Antibody Fv substitutions against the ParE3 toxin of Caulobacter vibrioides

Target, ParE3, whose residues carry no prefix: MGRVIRTRPVSGDLDRVFRDVCENNGVKVASAQLNRIESVFHRLSAFPRLGRDRSDLRPGLRTFSVKPWQVLYRLNGEDVVILRILDGRMNLAAQLGKKT

Starting Fv, with heavy (H:) and light (L:) chains each numbered sequentially: VH: EVQLVQSGAEVKKPGSSVKVSCKASGYTFTLYYIHWVRQAPGQGLEWIGEILPLLGIAKYNQKFKDRATLTVDKSTSTAYMELSSLRSEDTAVYYCARSKFFSGSFEFRVWGQGTLVTVSS VL: DIQMTQSPSSVSASVGDRVTITCKASQSIDKYLAWYQQKPGKSPKLLIYKADSLQSGVPSRFSDSGSGTDFTLTISSLQPEDFATYFCQQDYISFVTFGGGTKVEIK

Folding the sequences together gives this model.
């Protein structure tokens, strides 16, 4: 069972998720959504290939749905490297081109 | 205004445990990661782990994951680091540090004053 | 894990000198590097983040350059208060690592 490693862009993505949900639904609901995302990170550490292979978008890319978001990640040995948390209702290719 | 105030120096015997406290003030405690970093005498900095108080979720440097426990008490805005099975090489100054806003957790903008833990027989 | 190799381990310089400290990462960290200053008996203090952003209150004589794996901290004109040890830190992944430190001694 490997580690879950967050990259710096994920910090910004999680901040955006929290602020958006908190603004619309309050801190309790926003906290619950972050817990859902963290539990997905834990599941991926146990089952790294659980996400969908999206090598069509980027070599080695995998995605896992946490509606309405997509967790984008890659594998590095036993470790799971979380790359982005993006809006799953939007075009992922376009979002992957966006820098922040 | 933003402050992290740590508990005082400790002298411990090998095989025992130590629990260092870090009292936060001047900001919304639950929304910022607290990190723990140590510095052995004459040595560099070594990251122990992080905790987000909002979720109570801790992550650890693999070197420490079997001996370190990070916790928080939201009602007192205090973070704790407990290190068990102490050895002489655990002698160090232990710092708590806060990163930039909630999720941007890797650059340490505010540091506690440090707590010297001495492990000797 | 990302290893951070910092050099030199120490430097002796005079007030007014230009001092350069390098930091190398074992893999690309884009520009996600932070620099800290630590004076004897004190906790570290953030100087620069994202390899090019000065922390509030940090003098403009401190600058950083680089991206990818090779980074440089420069003190353009060393002042007496700049006597300290300097650490780099990769700021790219959540498992934090530091460089070994560089002690700047002022003659």

All structures, and every judgment that binding rises, falls or holds, are computed rather than measured.

1. With H:glycine 56 to aspartate and H:glutamate 107 to aspartate, predicted engagement with the target remains steady. In CDR-H3, H:Glu107 only grazes Arg8, whereas the shorter H:Asp107 forms a salt bridge with it. H:56 makes no lasting contact in either form. The new charge pair brings no evident net benefit, and the starting design remains the reference, the best design so far.

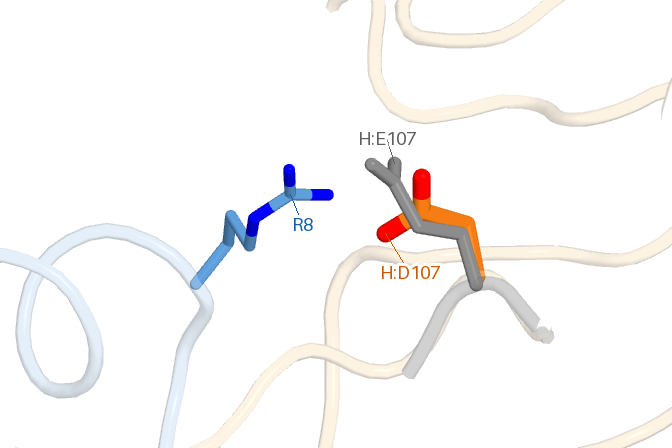
H:glutamate 107 to aspartate beside Arg8, with the old side chain gray, the new one orange and the target blue. Here and below, any dashes link polar atoms that lie close in one sampled model; a bond that most other predictions lack is treated as absent in the text.

2. The mutant bearing H:serine 105 to aspartate and L:serine 94 to aspartate is predicted to engage the target more tightly than the reference does. In CDR-L3, L:Asp94 keeps the serine's packing and hydrogen bonds with Arg6, on the target's strand, and adds a salt bridge to it. H:105 merely trades a glancing contact with Ser11 for one with Arg8. H:Lys59 leaves Glu38 for the Val4 backbone. The added charge pair is the likeliest source of the gain, though neither substitution is tested alone. Both are carried forward.

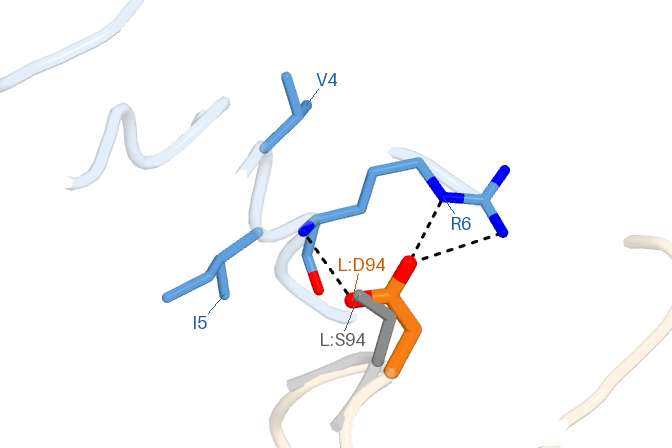
L:serine 94 to aspartate, with Val4, Ile5 and Arg6.

3. L:aspartate 91 to asparagine with L:tyrosine 92 to phenylalanine produces computed binding equivalent to the reference. L:Asn91 replaces the salt bridge to Arg8 with a hydrogen bond from its own backbone. L:Phe92 still rests on Thr7 and pairs backbone to backbone with Arg8. Both the charge and the hydroxyl appear dispensable, and the reference is unchanged.

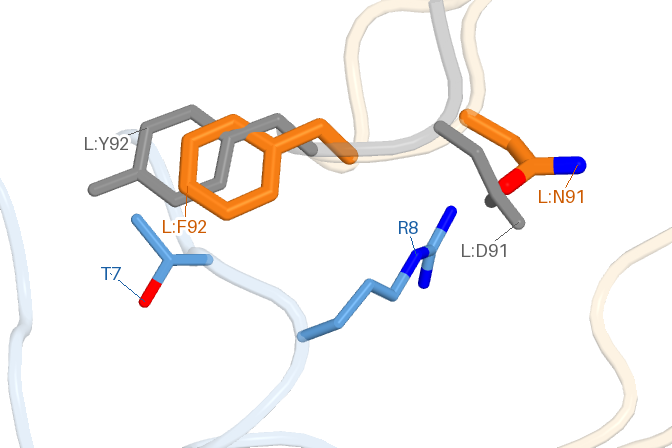
L:tyrosine 92 to phenylalanine and L:aspartate 91 to asparagine, with Thr7 and Arg8.

4. Incorporating L:aspartate 94 to serine and L:valine 96 to leucine is expected to reduce affinity. The serine preserves the hydrogen bonds to Arg6 but gives up the salt bridge, and H:Lys59 returns to Glu38. Neither residue at L:96 holds a contact with the target. This partial reversal supports the value of an acid at L:94, although an indirect cost from the leucine cannot be excluded. Neither substitution is kept.

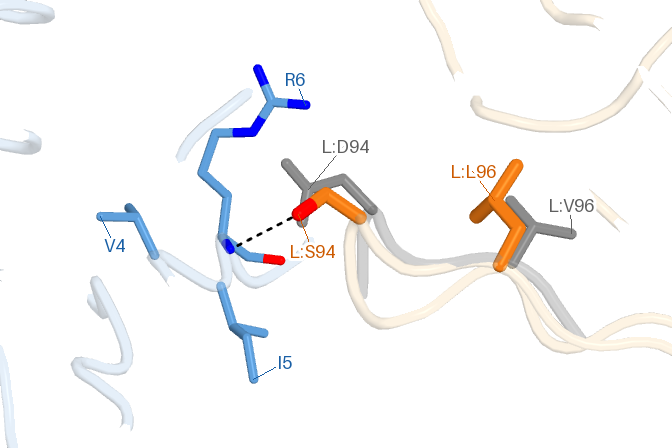
L:aspartate 94 to serine and L:valine 96 to leucine, with Val4, Ile5 and Arg6.

5. The mutant with H:phenylalanine 102 to isoleucine and L:aspartate 91 to tryptophan is a weaker predicted binder than the reference. H:Phe102 lies against the helix residues Asp15 and Phe18, while the shorter, branched isoleucine reaches only Asp15. L:Trp91 offers Arg8 packing and a backbone hydrogen bond in place of a salt bridge, and L:Tyr92 loses Thr7. Lost aromatic contact, crowding in CDR-L3 or both could be responsible. The reference stands.

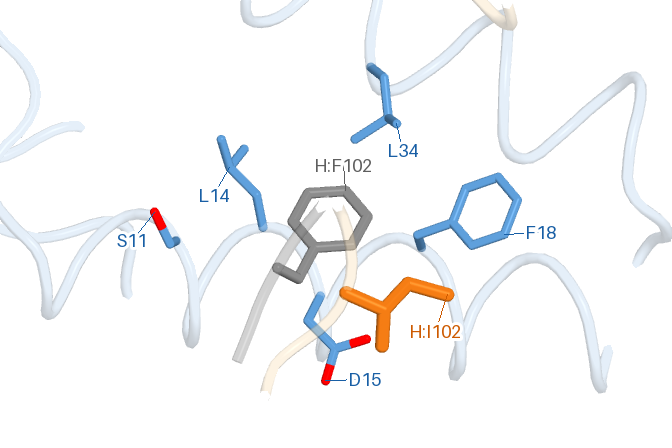
H:phenylalanine 102 to isoleucine, with Leu14, Asp15, Phe18 and Leu34.

6. The predicted effect of H:phenylalanine 106 to tyrosine and L:phenylalanine 95 to tyrosine is slightly stronger binding. H:Tyr106 stays against Arg8 and also reaches Ser11, forming a hydrogen bond. L:Tyr95 covers Arg3 and Ile5 just as the phenylalanine does. Each substitution adds a polar group while preserving the ring's packing, which fits a small gain. Both enter the reference.

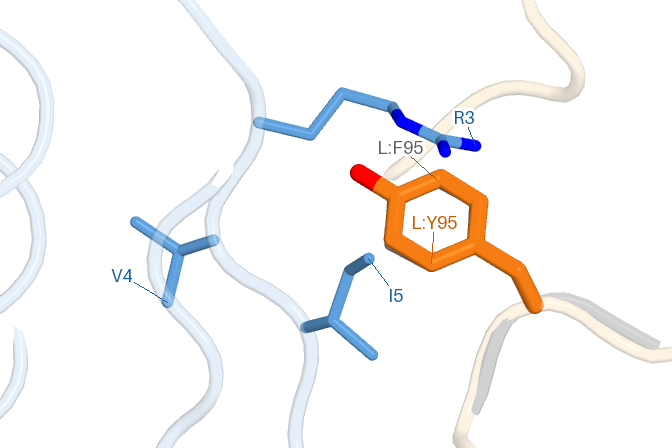
L:phenylalanine 95 to tyrosine, with Arg3, Val4 and Ile5.

7. With H:phenylalanine 101 to methionine and H:glycine 104 to glutamate, engagement is expected to intensify. H:Phe101 touches Leu34, whereas the flexible methionine settles on Phe18, and neighboring H:Phe102 gains Leu14 and Leu34. H:Glu104 lies along Arg8, replacing the glycine's backbone hydrogen bond without forming a salt bridge. A better fit of CDR-H3 to the hydrophobic helical surface plausibly explains the gain. This mutant becomes the reference.

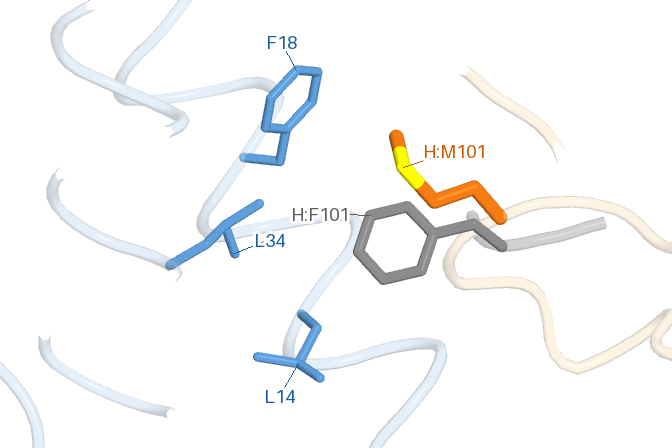
H:phenylalanine 101 to methionine, with Leu14, Phe18 and Leu34.

8. The mutant bearing H:phenylalanine 29 to leucine and H:methionine 101 to isoleucine is modelled as engaging less tightly than the reference. H:Ile101 loses Phe18 and only brushes Ser11, and H:Leu54 also comes off Phe18. Isoleucine may lack the reach of the unbranched methionine. H:29, in CDR-H1, has no stable target contact either way but could affect loop support. Both substitutions are dropped.

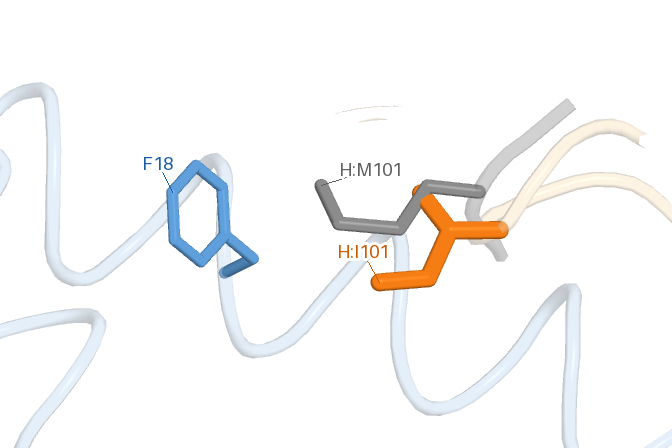
H:methionine 101 to isoleucine, with Phe18.

9. L:tyrosine 32 to glutamate with L:isoleucine 93 to tryptophan produces far looser predicted binding. In the reference, L:Tyr32 of CDR-L1 lies against Arg8 and L:Ile93 against Ile5. The mutant cannot be placed reliably on the target, so no new contacts are available to explain the result. Losing the ring and forcing bulk against the strand are both possible causes. The reference is retained.

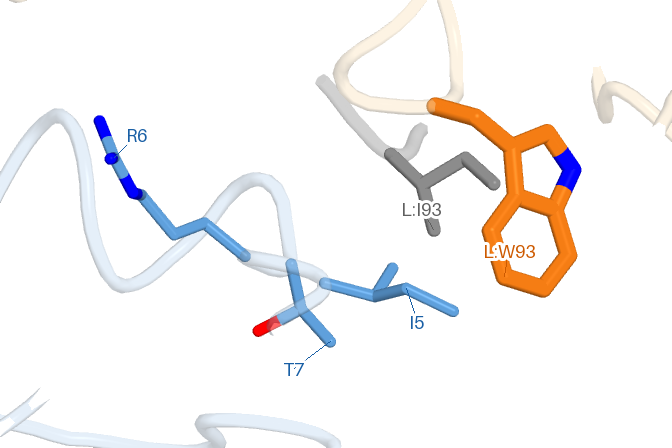
L:isoleucine 93 to tryptophan, with Ile5, Arg6 and Thr7.

10. Incorporating H:leucine 54 to threonine and L:tyrosine 32 to glutamine is expected to reduce affinity sharply. In CDR-H2, H:Leu54 rests on Phe18, but the smaller, polar threonine only skims Ser31. H:Met101 loses Phe18 too. L:Gln32 still contacts Arg8, although H:Glu104 shifts from Arg8 to Gly12. Uncovering Phe18 probably contributes, with the glutamine's share unresolved. Neither is adopted.

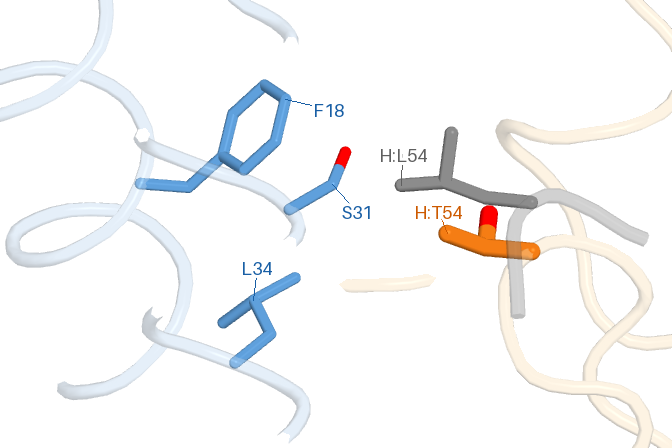
H:leucine 54 to threonine, with Phe18, Ser31 and Leu34.

11. The mutant with H:tyrosine 106 to phenylalanine and L:tyrosine 92 to phenylalanine is predicted to bind as well as the reference. H:Phe106 keeps Arg8, and L:Phe92 keeps both Thr7 and the backbone bond to Arg8. The bond from H:Tyr106 to Ser11 is already absent from the current reference, so the rings appear to matter more than their hydroxyls. The reference keeps both tyrosines.

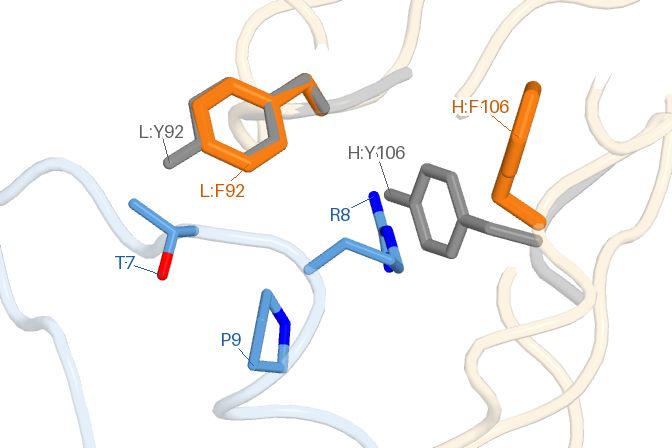
L:tyrosine 92 to phenylalanine and H:tyrosine 106 to phenylalanine, with Thr7, Arg8 and Pro9.

12. The expected effect of L:aspartate 52 to serine and L:tyrosine 95 to proline is much weaker binding. L:Pro95 abandons the tyrosine's contacts with Arg3 and Ile5, while L:Ile93 loses Ile5 and H:Lys59 loses the Val4 backbone. L:52, in CDR-L2, makes no persistent contact before or after. Proline removes a broad ring and constrains the backbone, which may unsettle CDR-L3 along the strand. The mutant is set aside.

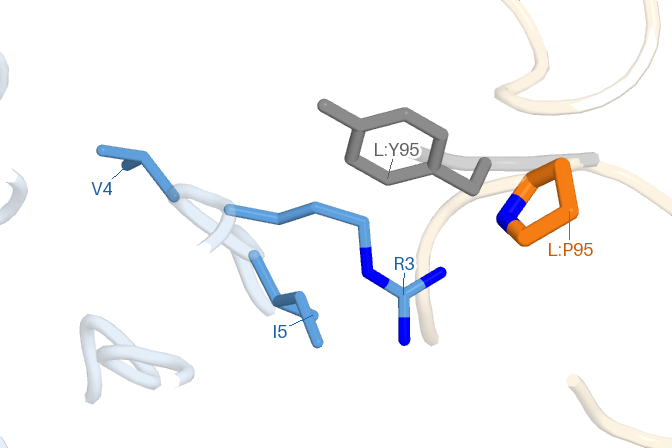
L:tyrosine 95 to proline, with Arg3, Val4 and Ile5.

13. With H:phenylalanine 102 to histidine and L:tyrosine 32 to glutamine, engagement is predicted to fade. The smaller, more polar histidine retains Leu14, Asp15 and Leu34 but misses Phe18, as isoleucine does in mutant 5. L:Gln32 stays on Arg8 and adds a hydrogen bond, and H:Glu107 gains a salt bridge there, while L:Asp91 loses its bond to Arg8 and L:Tyr92 leaves Thr7. The new polar contacts apparently cannot offset the losses. The reference holds.

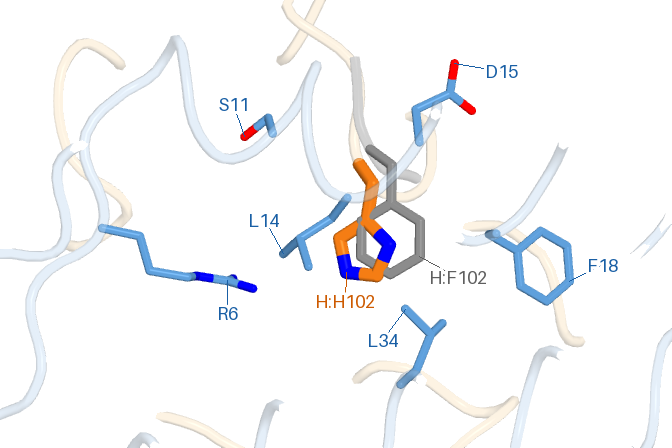
H:phenylalanine 102 to histidine, with Leu14, Asp15, Phe18 and Leu34.

14. The mutant bearing H:leucine 54 to tryptophan and H:lysine 59 to valine is computed to engage slightly less tightly than the reference. H:Trp54 sits on Leu34 instead of Phe18, and H:Leu55 loses Leu34. H:Val59 gives up the bond to the Val4 backbone but also removes a positive charge near Arg6. The salt bridge from H:Glu50 to Arg6 disappears as well. Retained hydrophobic cover and relieved repulsion may soften these losses. Neither substitution is carried forward.

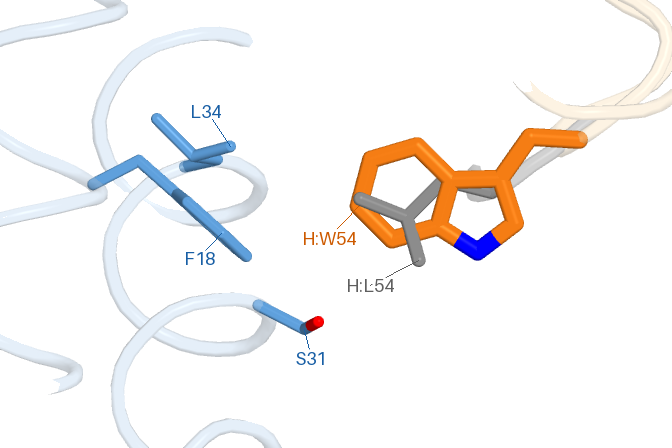
H:leucine 54 to tryptophan, with Phe18, Ser31 and Leu34.

15. L:tyrosine 32 to glutamine with L:tyrosine 92 to serine produces looser modelled binding. Unlike the tyrosine, L:Gln32 hardly reaches Arg8 here. L:Ser92 keeps the backbone bond to Arg8 but no longer covers Thr7. Since phenylalanine is tolerated at L:92, the missing ring is a plausible cost, though the glutamine may contribute. The reference is unchanged.

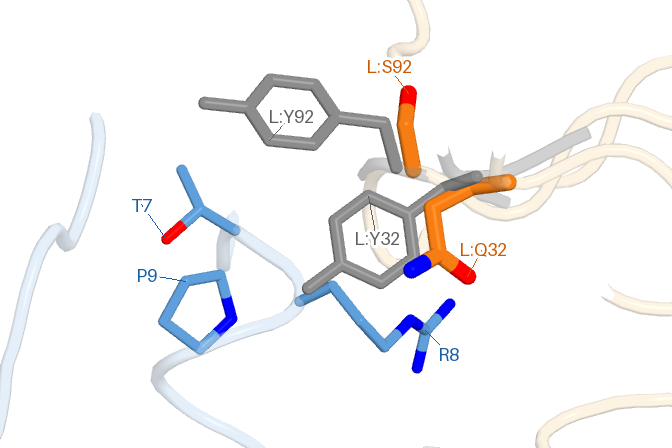
L:tyrosine 92 to serine and L:tyrosine 32 to glutamine, with Thr7, Arg8 and Pro9.

16. Incorporating H:leucine 55 to glutamine and L:tyrosine 95 to tryptophan is expected to reduce affinity greatly. H:Gln55 trades the leucine's packing against Ser31 and Leu34 for a hydrogen bond to Asn35. L:Trp95 loses Ile5 and scarcely meets Arg3, suggesting that the larger ring fits poorly. Contacts thin on both helix and strand, so neither substitution can take sole blame. Both are discarded.

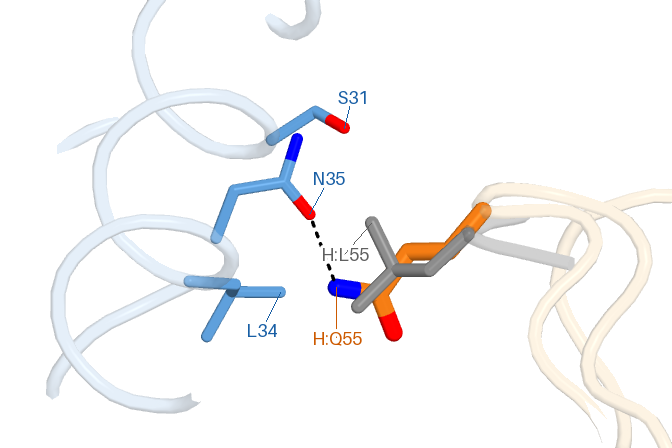
H:leucine 55 to glutamine, with Ser31, Leu34 and Asn35.

The best design overall is mutant 7, which carries H:Met101, H:Glu104, H:Asp105, H:Tyr106, L:Asp94 and L:Tyr95. Its predicted binding is far better than that of the start, and its interface is modelled with moderate confidence.

Final sequence: VH: EVQLVQSGAEVKKPGSSVKVSCKASGYTFTLYYIHWVRQAPGQGLEWIGEILPLLGIAKYNQKFKDRATLTVDKSTSTAYMELSSLRSEDTAVYYCARSKMFSEDYEFRVWGQGTLVTVSS VL: DIQMTQSPSSVSASVGDRVTITCKASQSIDKYLAWYQQKPGKSPKLLIYKADSLQSGVPSRFSDSGSGTDFTLTISSLQPEDFATYFCQQDYIDYVTFGGGTKVEIK

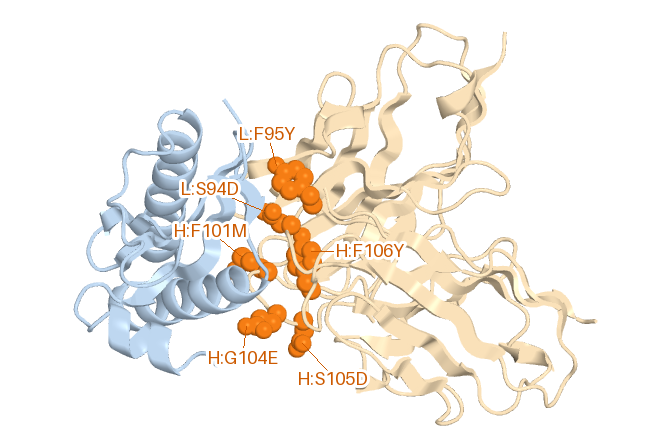
The final complex, with the target pale blue, the binder pale orange and side chains that differ from the start as orange spheres.

Along the target's strand, the predictions favor an acid at L:94, joining H:Glu50 and H:Tyr33 around Arg6, with isoleucine at L:93 on Ile5 and tyrosine or phenylalanine at L:95 over Arg3 and Ile5. Around Thr7 and Arg8 they favor aromatic rings at L:32, L:92 and H:106, while a salt bridge to Arg8 shows no clear benefit. On the helices they favor hydrophobic cover of Leu14, Phe18 and Leu34, supplied by leucines at H:54 and H:55, methionine at H:101 and phenylalanine at H:102.

The predictions disfavor uncovering Phe18, placing polar residues at H:54, H:55 or H:102, and using isoleucine at H:101 or H:102. They also disfavor tryptophan at L:91, L:93 or L:95, proline at L:95, and losing the ring at L:32 or L:92. Every mutant pairs two substitutions, so these preferences for single positions remain inferences.